A binder for this site on the DUF4124 domain-containing protein from Moraxella faces two kinds of chemistry. A long helical stretch runs from mostly greasy side chains, which favor burial, to polar ones, which need partners when they lose water, and a short strand lies beyond. Every structure and binding effect here comes from computation, not from a laboratory test.

Target sequence: MQHTSDNTNLNANLNTKQIANKLLVAILCVVSFGAGYYAHQSRQINACEAKGQVAHIEGSVVECVDK

Starting binder, an 85-residue minibinder: DEDDELLVALAKAPIGVIAHIVEDVLRQKRRRGGRQQEEQAKRLAGFALSILSLIEYIVERFGPERARREVREEIEPTRRLISLL

The two are predicted to dock like this:
């Protein structure tokens, strides 16, 4: 970033490819975090079922509750 | 040129992660069916389709023609995988 952007722009439109790249990196981070979260939930659901309980998902929390 | 290759790589990486997760869930569903597995698959399908649409939108709006074509070639098979959920 530079300051002409804002710089005053810049007249220059700042490089739109840089903006797109930053957005795609953010998406990659979200997807990677979501993938780990999903794998964690899958393990918790399986653990509840192994105990004969039912997994109850409230938002991001998985609880084992009685049938 | 090199910036175009970077854009393509950054768009393809999350698509590949999504495809891998979807394959894992399909494998689980094939081994065990269950209400909880179906609910998990539905949540994943919605999330995955939303993310793919967002990637496609960014590439279509900001990317060059080559990047749009290459990313679409990766997105199409991944959407087909998601449709199996």
């Amino acid at each position: 970033m530079q300051h002409t952007s804002d710089n005053t722009n810049l007249n220059a439109n700042l490089n739109t490819k840089q903006i797109a790249n930053k957005l795609l990196v953010a998406i990659l981070c979200v997807v990677s975090f979501g993938a780990g979260y999903y794998a964690h939930q899958s393990r918790q659901i399986n653990a509840c079922e192994a105990k004969g309980q039912v997994a109850h998902i409230e938002g991001s929390v998985v609880e084992c509750v009685d049938k | 040129d090199e910036d175009d290759e970077l854009l393509v790589a950054l768009a393809k990486a999350p698509i590949g992660v999504i495809a891998h997760i979807v394959e894992d869930v399909l494998r689980q569903k094939r081994r065990r069916g269950g209400r909880q597995q179906e609910e998990q698959a539905k949540r994943l399908a919605g999330f995955a389709l939303s993310i793919l649409s967002l990637i496609e939108y960014i590439v279509e709006r900001f990317g060059p023609e080559r990047a749009r074509r290459e990313v679409r070639e990766e997105i199409e098979p991944t959407r087909r995988l998601i449709s199996l959920l």

The starting design is the first running best and has no reliable modelled placement on the target. All mutations are in the binder.

## Mutant 1

Would Ala11Leu with Leu54Ile tighten or loosen the grip on the target?

Result: Loosen it, by prediction. The pair adds bulk to helix 1 and branching near the backbone of helix 2. Neither design docks convincingly, so contacts cannot explain the decline.

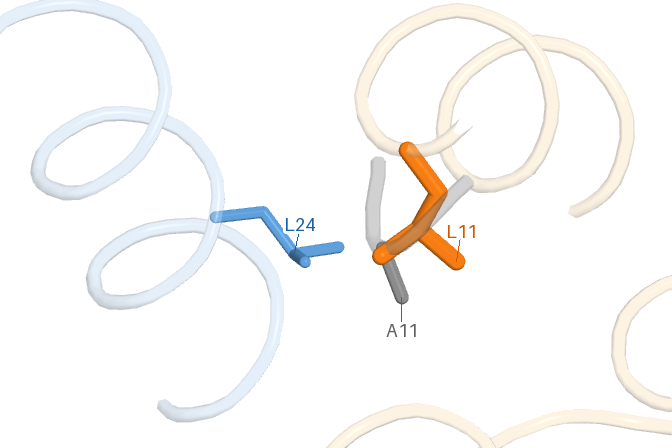
Ala11Leu near target Leu24, with the old side chain gray, the new one orange and target residues blue. The close-ups each come from a single predicted structure, whose polar contacts are dashed; the discussion ignores those that don't recur across predictions.

## Mutant 2

Could Pro14Ala weaken the interaction?

Result: Unlikely; predicted binding stays similar. Alanine usually suits a helix better than proline, but this change in helix 1 leaves the placement unresolved and is not kept.

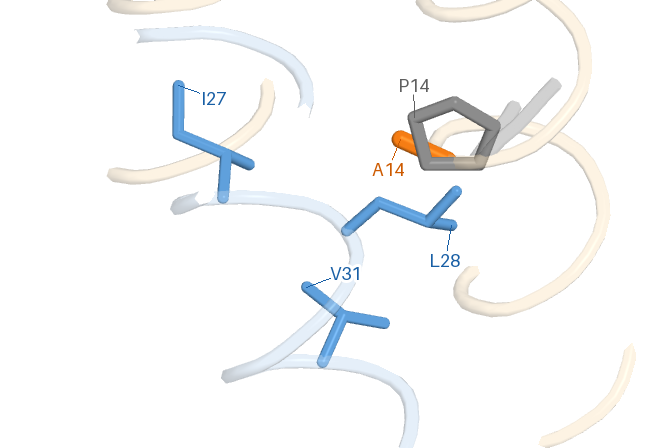
Pro14Ala with target Ile27, Leu28 and Val31.

## Mutant 3

Is Leu7Ile with Leu10His likely to harm binding?

Result: Yes, it is predicted to be harmful. One helix 1 leucine changes shape and another becomes polar. With no dependable pose, the cause is unclear.

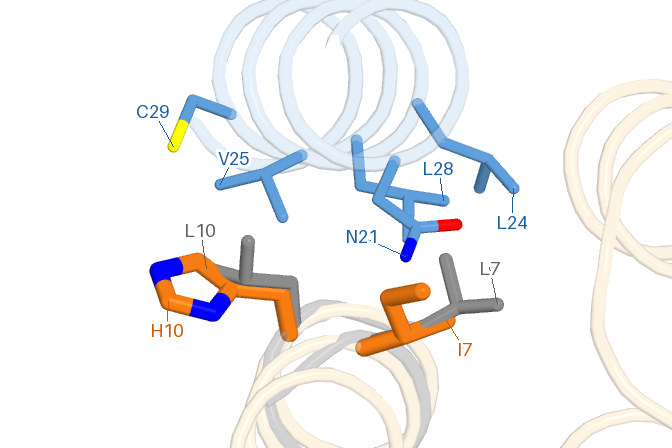
Leu7Ile and Leu10His with target Asn21, Leu24, Val25 and Leu28.

## Mutant 4

Is the Val17Thr, Phe47Leu mutant likely to gain or lose affinity?

Result: It is expected to lose affinity. Helix 1 gains a hydroxyl and helix 2 loses an aromatic ring, but docking remains too uncertain to say why this hurts.

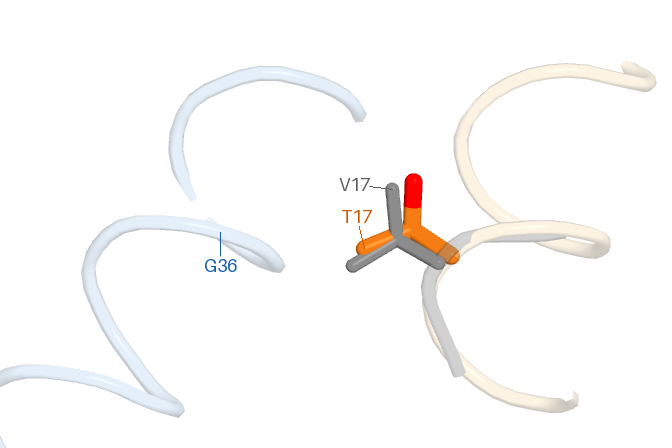
Val17Thr with target Gly36.

## Mutant 5

Does Gln36Ala reduce binding?

Result: No, it greatly increases predicted binding and becomes the running best. A well-defined complex appears, with Ala36 of helix 2 against target Ile45 and Ala55. A methyl group probably fits this nonpolar spot better than a long polar side chain.

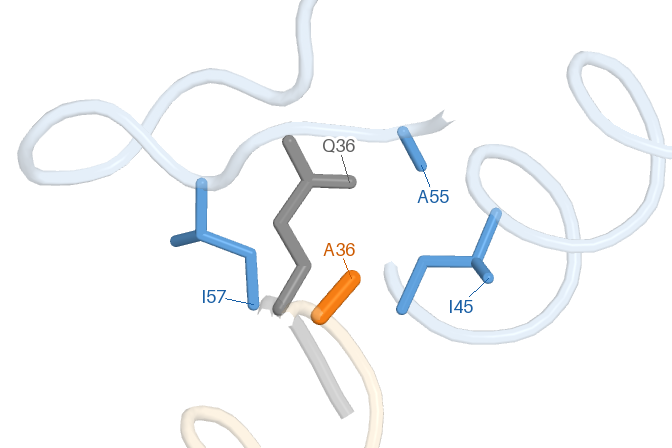
Gln36Ala with target Ile45, Ala55 and Ile57.

## Mutant 6

Would Ala36Arg with Ile58Val tighten or loosen the grip?

Result: Loosen it sharply in the model. Both sit in helix 2, where Ala36 met target Ile45 and Ala55, and Ile58 met target Ala20, Leu23 and Leu24. The defined pose disappears. Arginine may crowd one patch, or valine underfill the other.

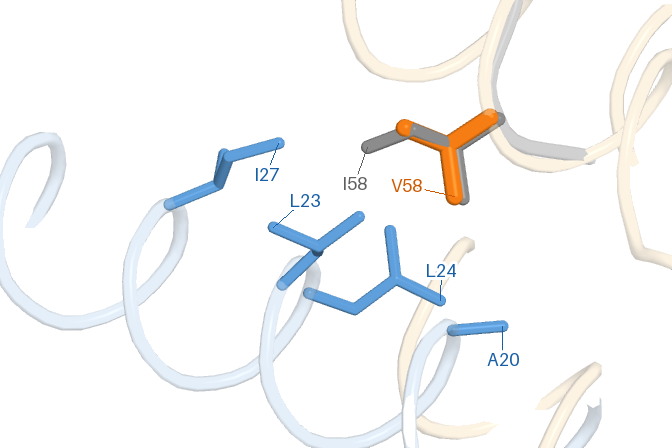
Ile58Val with target Ala20, Leu23, Leu24 and Ile27.

## Mutant 7

Could Phe47Val with Glu65Met weaken the interaction?

Result: Yes, it is predicted to. Phe47 in helix 2 rested on target Val30, which the shorter valine apparently cannot reach. Binder Gln40 and Arg43 also lose contacts with target Gln41 and Tyr38, respectively. Position 65, in helix 3, makes no lasting contact either way, though it could act indirectly.

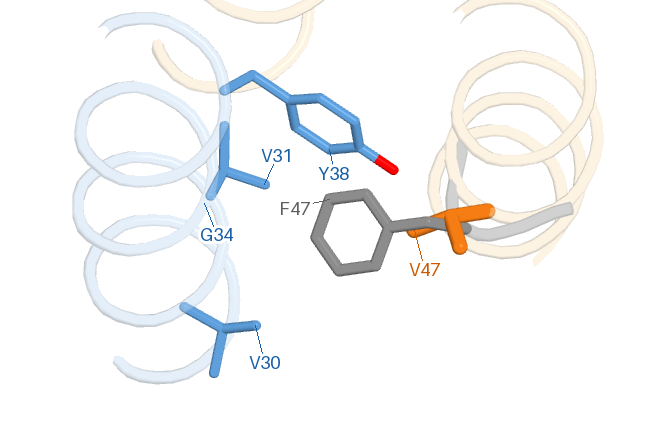
Phe47Val with target Val30, Val31, Gly34 and Tyr38.

## Mutant 8

Is Val17Ile with Arg32Ser likely to harm binding?

Result: No, the predicted effect is beneficial, and both mutations enter the running best. Ile17 in helix 1 keeps valine's contact with target Val31, perhaps filling the space better. In the loop, Ser32 hydrogen-bonds to target Glu49, replacing arginine's salt bridge. These contacts do not reveal which mutation helps.

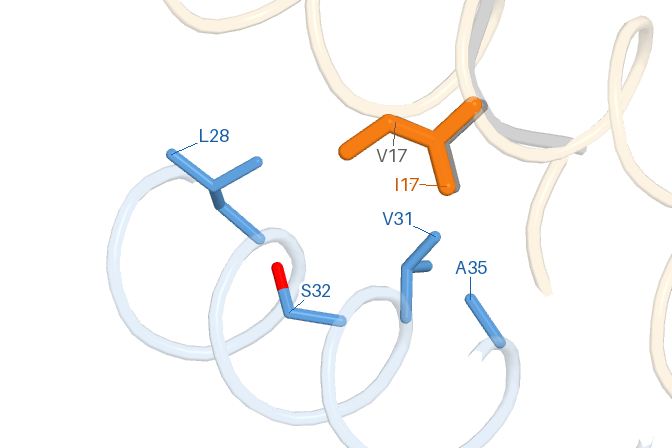
Val17Ile with target Leu28, Val31, Ser32 and Ala35.

## Mutant 9

Is the Ala36Gln, Leu84Glu mutant likely to gain or lose affinity?

Result: It is expected to lose a great deal. Ala36 nestled among target Ile45, Ala55 and Ile57, whereas glutamine lies against His56 and Ile57. Binder Glu39 leaves target Ile57, and binder Gln40 loses contacts with target Tyr38 and Gln41. Position 84 in helix 3 has no stable contact before or after, so crowding at 36 is the likelier cause.

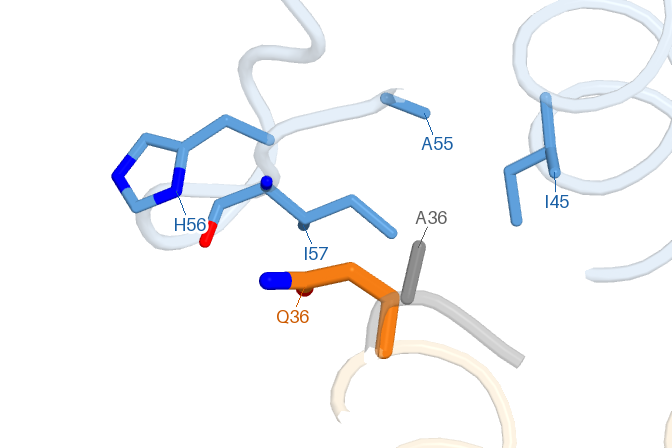
Ala36Gln with target Ile45, Ala55, His56 and Ile57.

## Mutant 10

Does Ser32Glu with Glu39Arg reduce binding?

Result: Yes, predicted binding falls steeply. Loop position 32 loses its hydrogen bond to target Glu49, plausibly because two carboxylates repel. Position 39 in helix 2 leaves target Ile57, and binder Gln40 again loses contacts with target Tyr38 and Gln41. Either mutation could be responsible.

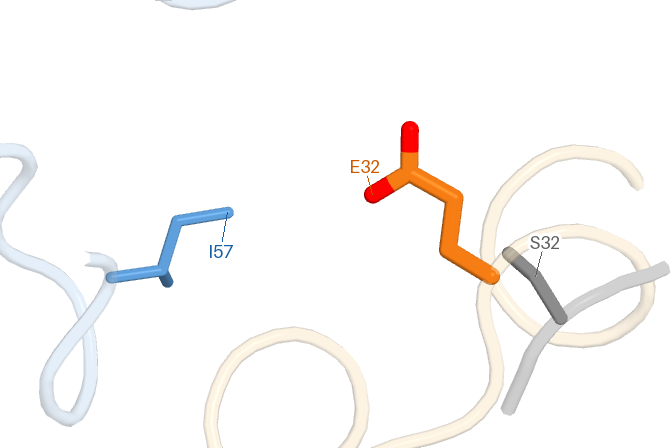
Ser32Glu with target Ile57.

## Mutant 11

Would Ile18Ala with Ile51Gly tighten or loosen the grip?

Result: Loosen it markedly, by prediction. These isoleucines, from helices 1 and 2, both pressed on target Val31, and without them the pose is unresolved. The pair removes nonpolar surface, and glycine may also destabilize its helix.

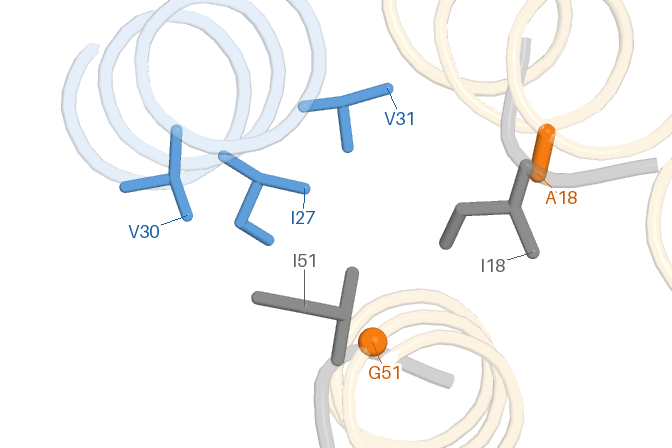
Ile18Ala and Ile51Gly with target Ile27, Val30 and Val31.

## Mutant 12

Could Val25Glu with Ile51Ala weaken the interaction?

Result: Yes, weakening is predicted. Position 25 in helix 1 only grazes target Ser42 either way, while Ala51 retains little of isoleucine's contact with target Val31. Other contacts shift: binder Phe47 reaches that valine, but binder Pro14 leaves target Ile27 and binder Gln37 loses its hydrogen bond to target Glu49. A gap at 51 may drive this rearrangement.

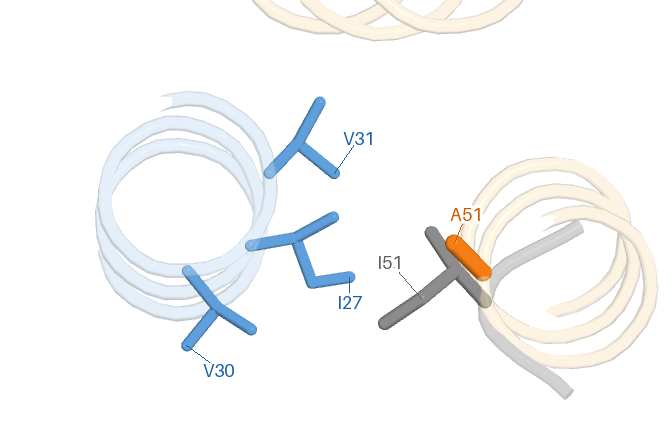
Ile51Ala with target Ile27, Val30 and Val31.

## Mutant 13

Is Ile18Pro with Ile58Leu likely to harm binding?

Result: Yes, severely in the model. Ile18 covered target Val31, and Ile58 covered target Ala20, Leu23 and Leu24; now no reliable pose remains. Proline may disrupt helix 1, although leucine's different shape could also matter.

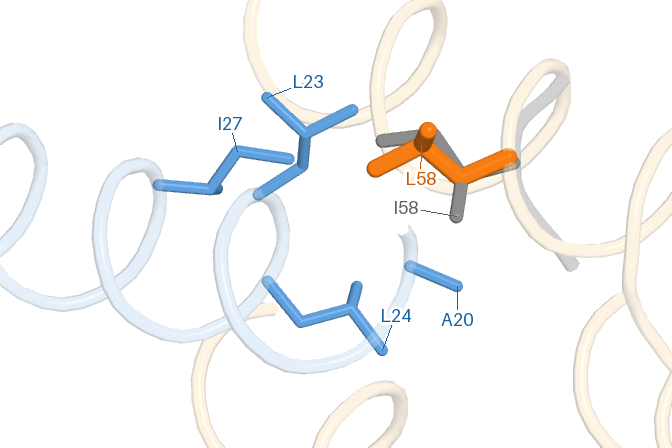
Ile58Leu with target Ala20, Leu23, Leu24 and Ile27.

## Mutant 14

Is the Gln37Arg, Gly46Lys mutant likely to gain or lose affinity?

Result: It is expected to gain, and both helix 2 mutations join the running best. Gln37 hydrogen-bonded to target Glu49. Arginine, longer and positive, forms a salt bridge there, hydrogen-bonds to target Asn46 and leans on target Ile45. Binder position 46 makes no persistent contact before or after, but replacing glycine may steady the helix, so the credit cannot be divided.

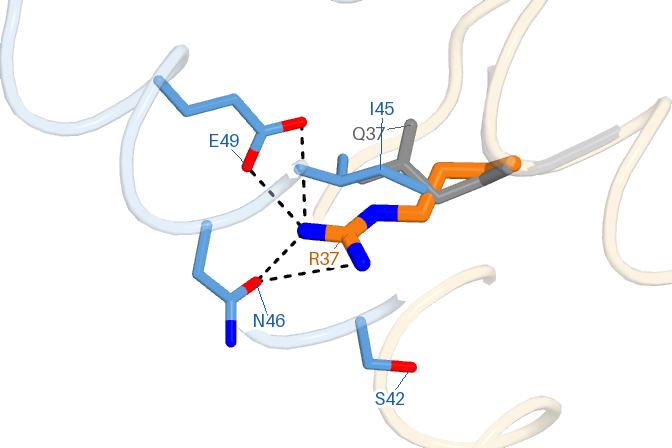
Gln37Arg with target Ser42, Ile45, Asn46 and Glu49.

## Mutant 15

Does Leu10Asn with Arg31Asn reduce binding?

Result: No, predicted binding holds, though the pair is not kept. In helix 1, Leu10 touched target Asn21, Leu24 and Val25; asparagine keeps Leu24 and hydrogen-bonds to Asn21. Binder Leu6, Leu7 and Ala13 gain contacts while Pro14 loses one, perhaps balancing out. Position 31 has no regular target partner in either form.

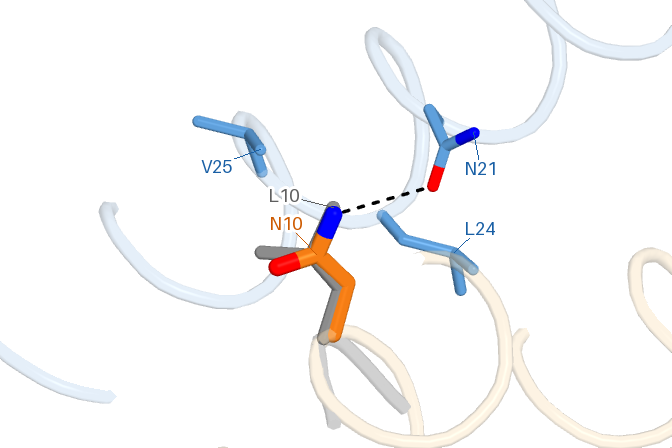
Leu10Asn with target Asn21, Leu24 and Val25.

## Mutant 16

Would Ala36Gln alone tighten or loosen the grip?

Result: Loosen it greatly, by prediction. Glutamine still touches target Ala55 and Ile57 but loses Ile45. Binder Glu39 leaves target Ile57, and binder Gln40 and Arg43 lose hydrogen bonds to the target backbone at Tyr38 and Gly59, respectively. The larger side chain probably props this end of helix 2 away.

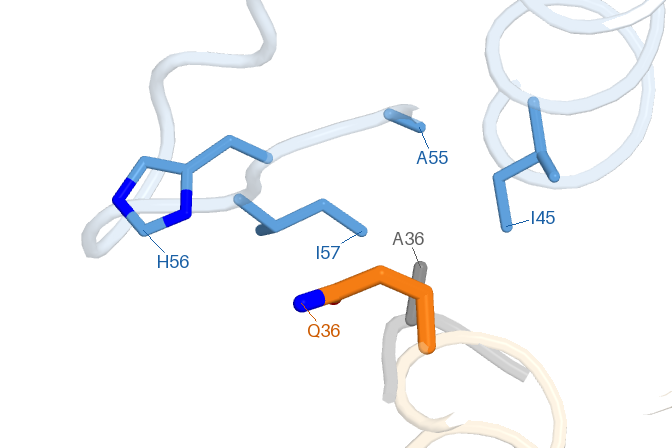
Ala36Gln with target Ile45, Ala55, His56 and Ile57.

## What this target favors

The best design overall is mutant 14, which carries Val17Ile, Arg32Ser, Gln36Ala, Gln37Arg and Gly46Lys and is predicted to bind far better than the start.

Final sequence: DEDDELLVALAKAPIGIIAHIVEDVLRQKRRSGGRAREEQAKRLAKFALSILSLIEYIVERFGPERARREVREEIEPTRRLISLL

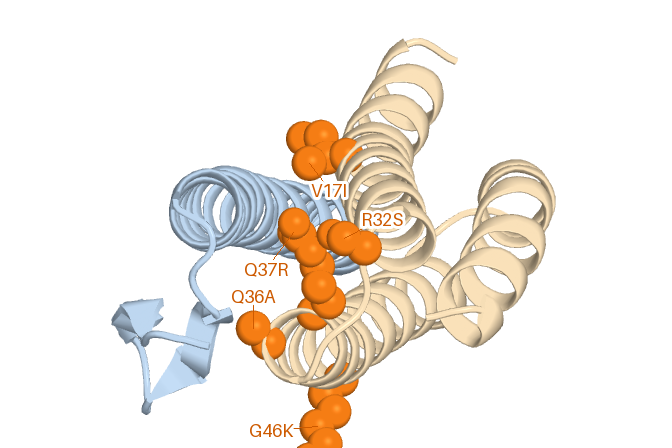
The final complex, with the target pale blue, the binder pale orange and side chains that differ from the start as orange spheres.

The predictions most clearly favor a small side chain, alanine, at binder position 36, against target Ile45, Ala55 and Ile57. Only there was an effect isolated by single mutations.

Along the greasy stretch, they favor substantial hydrophobic side chains: binder Ile17, Ile18 and Ile51 around target Val31, binder Phe47 on target Val30, and binder Ile58 on target Ala20, Leu23 and Leu24. Binder position 10 appears to tolerate asparagine.

At the polar end, they favor hydrogen-bond donors, binder Ser32 and the positive Arg37, facing target Glu49, with binder Gln40 bonding to target Tyr38, Gln41 and Ser42.

The models disfavor bulk at binder position 36. On the weaker evidence of paired mutations, they also disfavor smaller side chains at 18, 47, 51 or 58, proline at 18, glycine at 51, and glutamate at 32 combined with arginine at 39.